# Fitting a nanobody to a charged helical surface

A helical surface that mixes acidic, basic and nonpolar side chains poses a chemical problem. Water already solvates its charges well, so a binder must compensate for the water it displaces, and a group that attracts one residue may repel the next. Our example is the molybdopterin-guanine dinucleotide biosynthesis protein MobA from Anaerolinea sp.

Target sequence: MTAQRPETAVTFNEWLERLAALLPGDSPNAATPREQAAILDLARVAAHTSERIAAPISAFLVGVAYASLPPDKRAEQIGELVRTLEQESLA

Starting nanobody: QVQLQESGGGLVQAGGSLRLSCAASGSIRNIFETGWYRQAPGKEREFVAAIFFNGITDYADSVKGRFTISRDNAKNTVYLQMNSLKPEDTAVYYCAVSKSARDDPDYWGQGTQVTVSS

A model of the two together, with the target as the first chain:
Amino acid sequence: MTAQRPETAVTFNEWLERLAALLPGDSPNAATPREQAAILDLARVAAHTSERIAAPISAFLVGVAYASLPPDKRAEQIGELVRTLEQESLA
Amino acid sequence: QVQLQESGGGLVQAGGSLRLSCAASGSIRNIFETGWYRQAPGKEREFVAAIFFNGITDYADSVKGRFTISRDNAKNTVYLQMNSLKPEDTAVYYCAVSKSARDDPDYWGQGTQVTVSS
């Protein structure tokens, strides 16, 4: 008998589609691949520097702070924040 | 301070396949994104595909389903598998690396020619 990871009910993409459909139907609710990568980079730094729960809270705070920016600008700003946080951790 | 070396270009008949390689060396810690771009004669350089540090990928609409980007971290090499090639894919292909989430790459390779004959 092969050990199996618990089966998820939906795929990552299906989950994001379902979630987006329940939110207000404007484009700020969609994350581009670059935005997804940037926010996951932030989550990594938050969890490694602090506690795992810092990751989702940091992502929320940043999402609110940059909500009015276009997607490419939002990704860029998140990236700059990550660079700052990493430099402070190395100090 | 990142050096990029592309390889794998050449001449191929339409419908054929090629695999491009981009080997990175130098200050390669903390690469955020490695991407492929292409430039055909008389046209502007255009985005083809990217792979991000966490494995997320992105593709231009014109290549989705035909091209696959992948990475071998042990070799610090990114690949572009190009299938079902069309004459419109003829271009110089450039590898590029970004160290931040900006959409302007920081480092570029010298390019490799891909020519697809009909």

Numbering runs sequentially along each chain, without an antibody scheme, and CDR1, CDR2 and CDR3 are the nanobody's binding loops. All structures and binding outcomes here are computational predictions, presumably reasonable but not measured. Each candidate is made from the current lead, the best design so far, and compared with it.

## The CDR1 and CDR2 side of the binder

The first candidate carries F32Y in CDR1 and F53Y in CDR2, adding a hydroxyl to each ring. The starting nanobody cannot be placed reliably on the target, so the old contacts are unknown. One would expect this variant to bind more weakly than the start. Its placement is also uncertain, leaving no structural explanation.

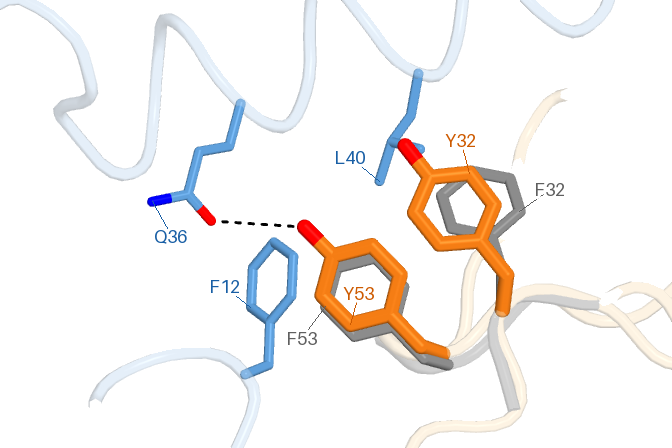
F53Y and F32Y near target F12, Q36 and L40, with the old binder laid onto the new pose, old side chains in gray, new ones in orange and target residues in blue. The close-ups each come from a single predicted structure, whose polar contacts are dashed; the text follows the consensus of the predictions, so the two can differ.

Next, F32Y is paired with N54Q, which lengthens a CDR2 amide whose partners are likewise unknown. This variant should, by prediction, bind less tightly than the start. Again no dependable complex emerges to show why.

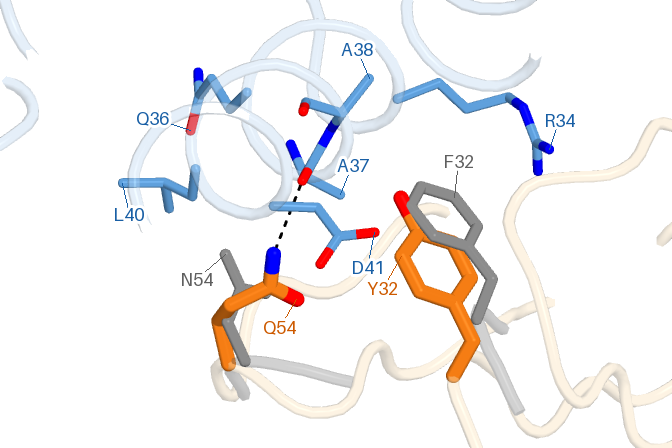
F32Y and N54Q beside target R34, A37, L40 and D41.

F32Q exchanges the ring for an amide, while D58G removes an acidic CDR2 side chain. Think of the pair as a predicted downgrade to binding. We have no trustworthy contacts for either residue, before or after, and the start remains the current lead.

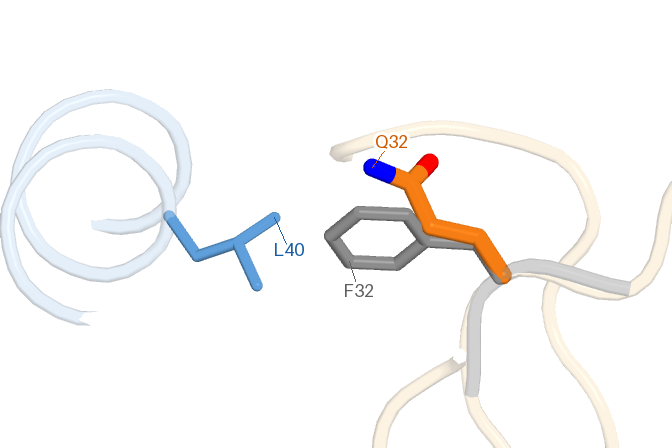
F32Q near target L40, with the old binder laid onto the new pose.

## CDR3 and the two target helices

The next candidate combines F53I with S100Y and R102K in CDR3, again at positions with no known partners. In the model, these mutations render the binder stickier toward the target, and all three are carried forward.

We now have a complex to read. Binder Y100 rests against target R83 and binder K102 against target E76, while binder I53 only grazes D41 on another target helix. Tyrosine's broad face suits an arginine neighbour and may help settle the loop, but no mutation can take the credit alone.

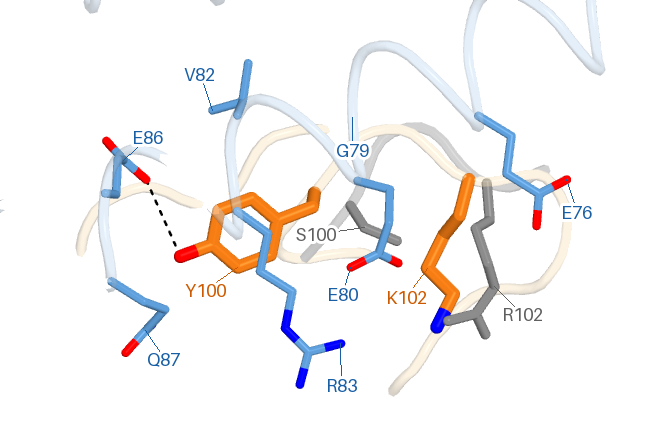
R102K and S100Y beside target E76, G79, V82, R83 and E86.

Now consider F32Y, I53K and D103Q. In the current lead, F32 lies against target R34, A37, A38 and D41, and I53 skims that same D41. Binder D103 forms a salt bridge with target R34 but sits near the like charge of target D72. Next to the current lead, this variant is predicted to bind far worse. It has no reliable placement, so the cause is unclear, although an added hydroxyl at position 32 might be hard to accommodate against two alanines.

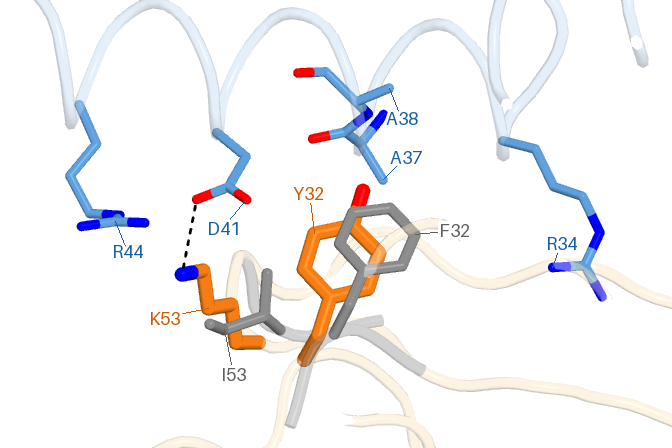
F32Y and I53K near target R34, A37, A38, D41 and R44.

E33D alone shortens a CDR1 side chain that forms a salt bridge with target R34. One would expect this variant to bind far more weakly than the current lead. The model no longer settles on a complex. Since the charge is unchanged and only one methylene is lost, the likely lesson is that the carboxylate needs glutamate's reach.

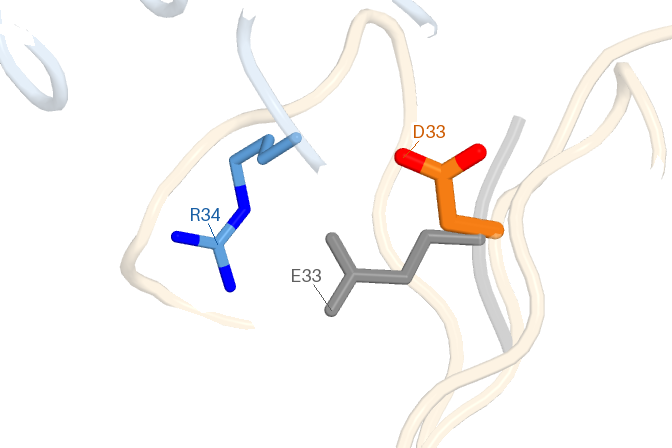
E33D and target R34, with the variant laid onto the earlier design's pose.

## Binder positions 53 and 103

I53F restores the original ring where isoleucine just brushes target D41. With it comes D103N, neutralizing the acid near target R34 and D72. The modelled variant should bind more tightly, and it becomes the current lead.

Binder F53 now covers target A37, L40 and D41. Binder N103 gives up the salt bridge and hydrogen-bonds to target E76, partly through backbone. Broader packing and relief from repulsion by target D72 are both plausible contributors.

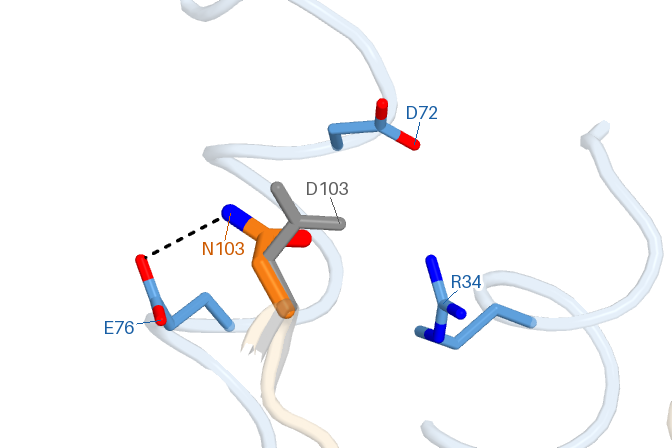
D103N among target R34, D72 and E76.

F53L replaces that ring, which spans target A37, L40 and D41, with a branched aliphatic group. Think of it as roughly neutral for predicted binding; the current lead keeps F53. Leucine retains only the contact with target D41, suggesting that nonpolar bulk can suffice here without aromaticity.

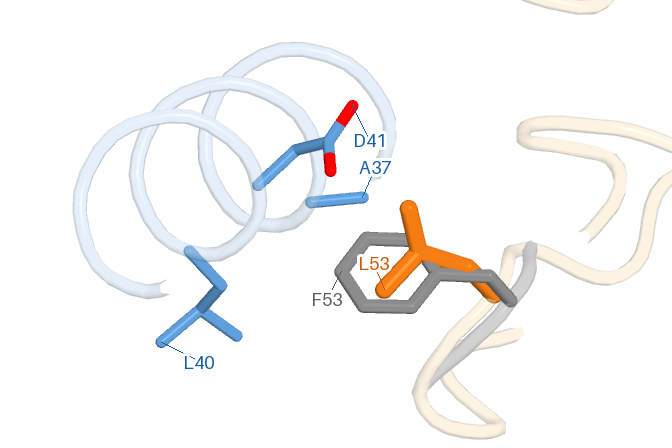
F53L beside target A37, L40 and D41.

N103L removes the amide that hydrogen-bonds to target E76. As computed, it leaves the binder about as sticky as before, and N103 stays. Leucine keeps the backbone hydrogen bond and leans on target D72 and E76. That packing may offset the lost polar contact, or the side-chain bond may have been worth little.

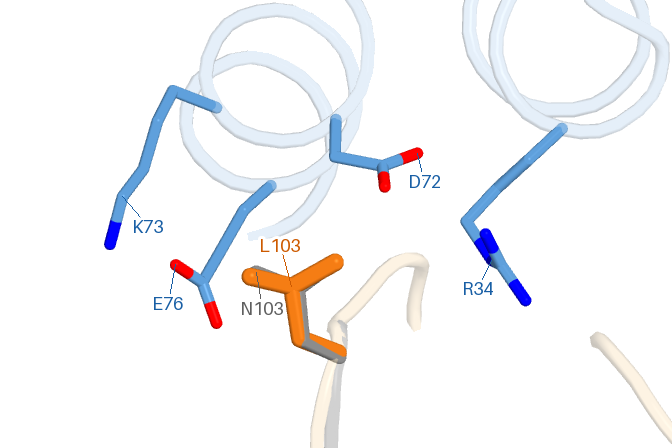
N103L near target R34, D72, K73 and E76.

## The CDR2 flank and the start of CDR3

I56L, T57E and Y100D come together. Binder I56 sits against target P33 and Q36, and binder T57 lightly touches that proline. Binder Y100 lies across target G79, V82 and R83 and hydrogen-bonds to target E86. Next to the current lead, the variant is predicted to bind far worse. No credible placement remains. Losing the ring could be costly, but so could reshaping position 56 or adding two negative charges.

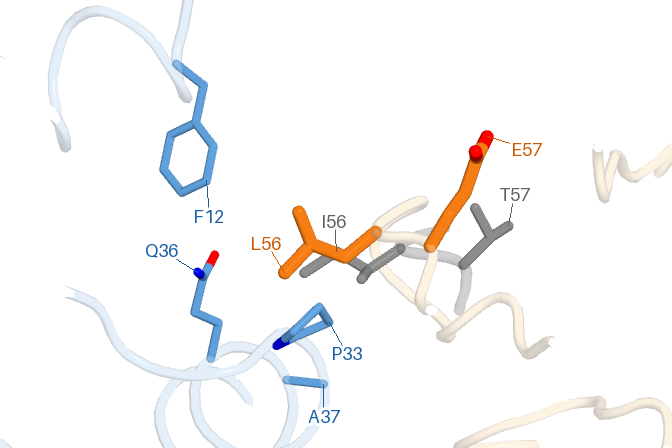
I56L and T57E near target F12, P33, Q36 and A37.

K99L changes a CDR3 lysine that has no lasting contact with the target. One would expect this variant to bind more tightly than the current lead, and the mutation is kept. Leucine finds no steady partner either, though binder K102 gains a backbone hydrogen bond to target R34. Direct contacts at position 99 do not explain the gain, which may come from a change in the loop's preferred shape.

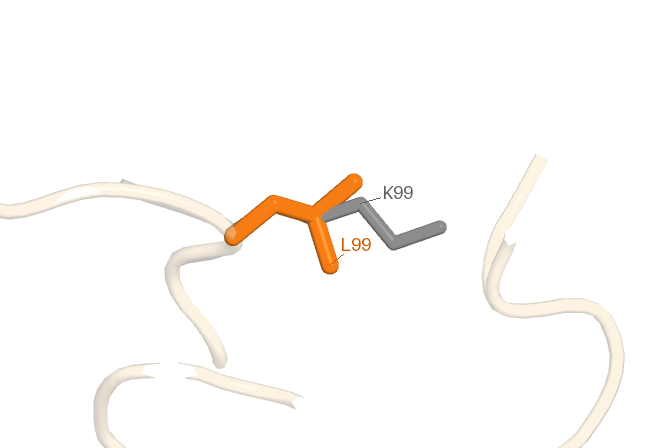
K99L, with no target residue close enough to be drawn.

## Around target D41, R83 and E86

N30R lengthens a CDR1 residue with no consistent target partner. Its binder neighbour R29 forms a salt bridge with target D41, close to target R44. The variant should bind more tightly according to the prediction, and it becomes the current lead.

Binder R30 forms salt bridges with both target D41 and E86 and lies against the latter. Binder R29 loses its bridge, and R30 inherits the unfavorable closeness to target R44. The likely advantage is that one long cation now links acids on two helices.

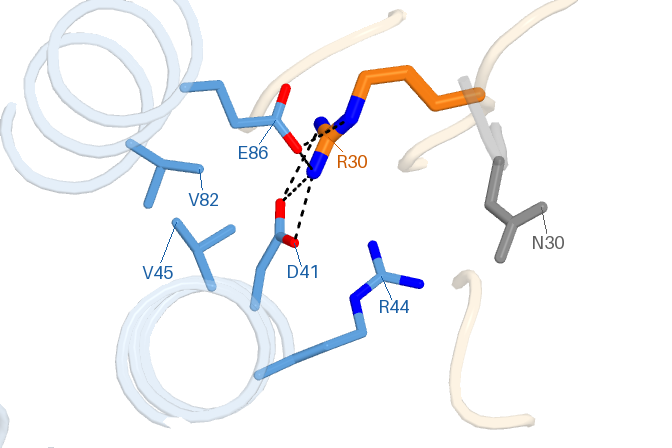
N30R among target D41, R44, V45, V82 and E86.

R30H, Y100D and N103Y alter that bridging arginine, the ring spanning target G79, V82, R83 and E86, and the amide bonded to target E76. Think of this set as a large predicted downgrade.

Binder H30 hydrogen-bonds to target D41 and R44 but misses target E86. Binder D100 forms a salt bridge with target R83, while binder Y103 touches target E76 without hydrogen bonding. Elsewhere, binder K102 approaches the like charge of target R83, and binder F32 loses target R34. The new salt bridge apparently cannot repay these combined costs.

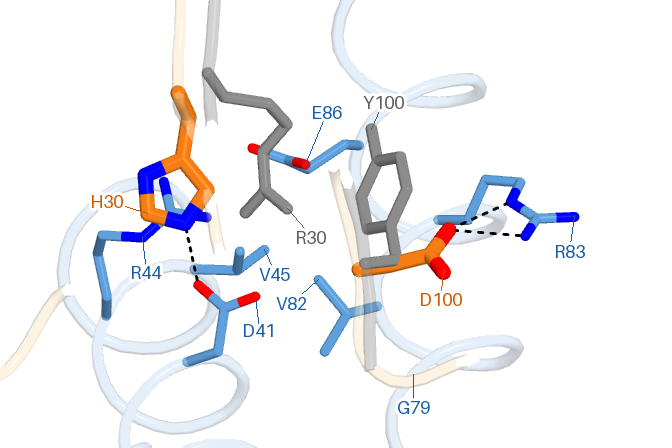
R30H and Y100D near target D41, R44, G79, R83 and E86.

Another candidate pairs F53N with Y100D, replacing the ring over target A37, L40 and D41 and the ring stretching from target G79 to E86. In the model, this renders the binder far less sticky than the current lead.

Binder N53 hydrogen-bonds to target D41, D100 again pairs with target R83, and neighbouring CDR3 residues gain contacts. However, binder R30 loses its bridge to target D41 and its packing against target E86. Small polar groups seem to be poor substitutes for the two rings, even when they find partners.

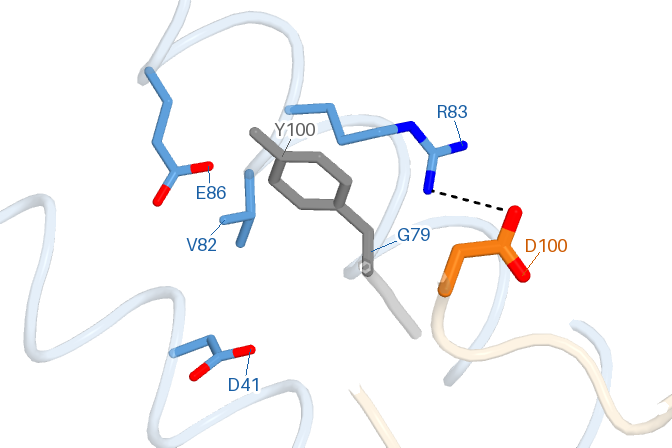
Y100D with target D41, G79, V82, R83 and E86.

F32M and N103A replace the ring against target R34, A37, A38 and D41 and the amide bonded to target E76. Next to the current lead, this variant is expected to bind worse. Methionine keeps the ring's partners except target R34, while alanine loses the hydrogen bonds and only brushes that arginine. Binder R30 also stops packing against target E86. Any of these losses could contribute.

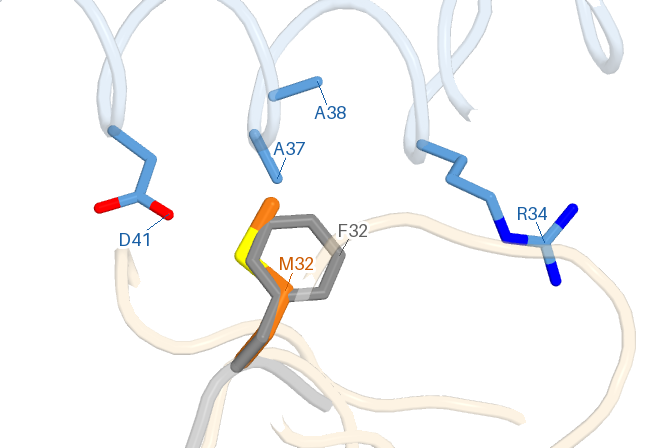
F32M beside target R34, A37, A38 and D41.

F53Y adds a hydroxyl to the ring over target A37, L40 and D41, and Y100R replaces the tyrosine lying on target R83 and bonded to target E86. One would expect far weaker binding than with the current lead.

Binder Y53 gains hydrogen bonds to the target backbone at A37 and D41 but leaves L40. Binder R100 lies against target R83, bringing two positive charges together. Binder R30 also loses target E86, and binder F32 loses target R34. Repulsion and lost packing at position 100 are likely causes, though F53Y may share the blame.

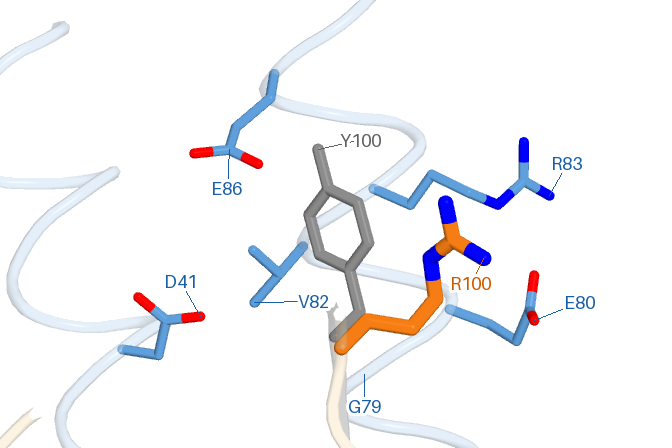
Y100R near target G79, V82, R83 and E86.

R30S and K102H change the arginine linking target D41 and E86 and a lysine that now only skims target R34 and E76. The modelled variant should bind far less tightly than the current lead.

Binder S30 has no steady partner, and H102 makes only glancing contact with target R34 and E80. Binder R29 resumes its bridge to target D41, but binder Y100 loses packing against target G79 and E86, and binder N103 loses its backbone bond to target E76. Removing the arginine plausibly loosens CDR3 as well, although K102H could also do so.

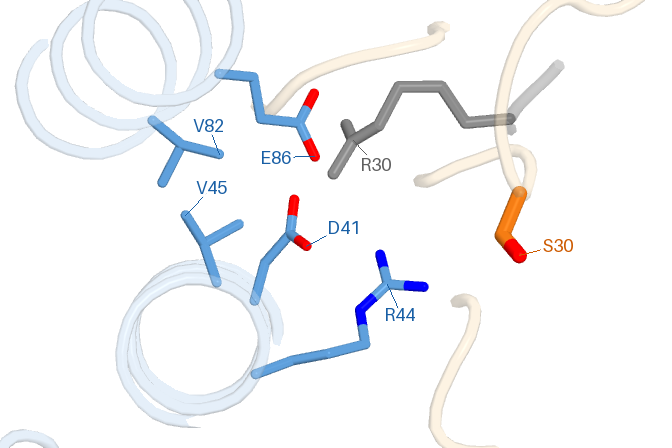
R30S near target D41, R44, V45, V82 and E86.

## The interface as a whole

The best design overall carries N30R, K99L, S100Y, R102K and D103N, with position 53 back to phenylalanine. It is predicted to bind far better than the start, and its interface is modelled with moderate confidence.

Its sequence: QVQLQESGGGLVQAGGSLRLSCAASGSIRRIFETGWYRQAPGKEREFVAAIFFNGITDYADSVKGRFTISRDNAKNTVYLQMNSLKPEDTAVYYCAVSLYAKNDPDYWGQGTQVTVSS

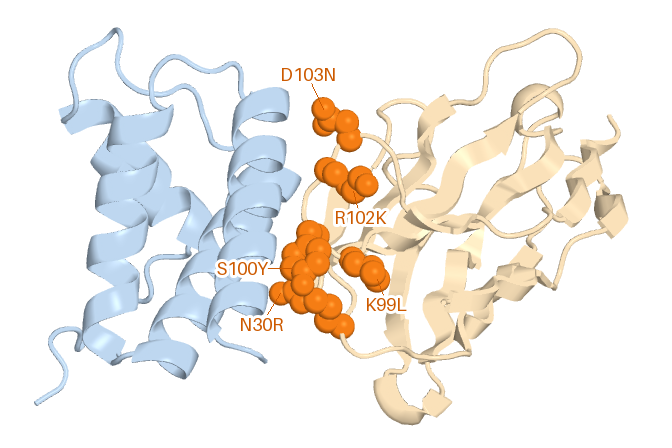
The whole final complex, with the target in pale blue, the binder in pale orange and side chains that differ from the start as orange spheres.

The predictions favor broad side chains laid against both target helices. Binder F32, F52 and F53 gather around target A37, while binder Y100 covers target G79, V82 and R83 and hydrogen-bonds to E86 on the same helix. Leucine serves about as well as phenylalanine at position 53. Every candidate that replaces F32 or Y100 is predicted to fare worse, though always alongside other mutations.

The predictions also favor charges with enough reach: glutamate at binder position 33 for target R34, and arginine at position 30 for target D41 and E86. Binder position 103 suits an uncharged residue, asparagine or leucine, that keeps the backbone bond to target E76, and position 99 prefers leucine to lysine despite lacking a steady partner. On this computed evidence, avoid shortening the salt-bridging side chains at 30 and 33, placing a cation against target R83, or giving up a well-packed ring for an isolated polar contact.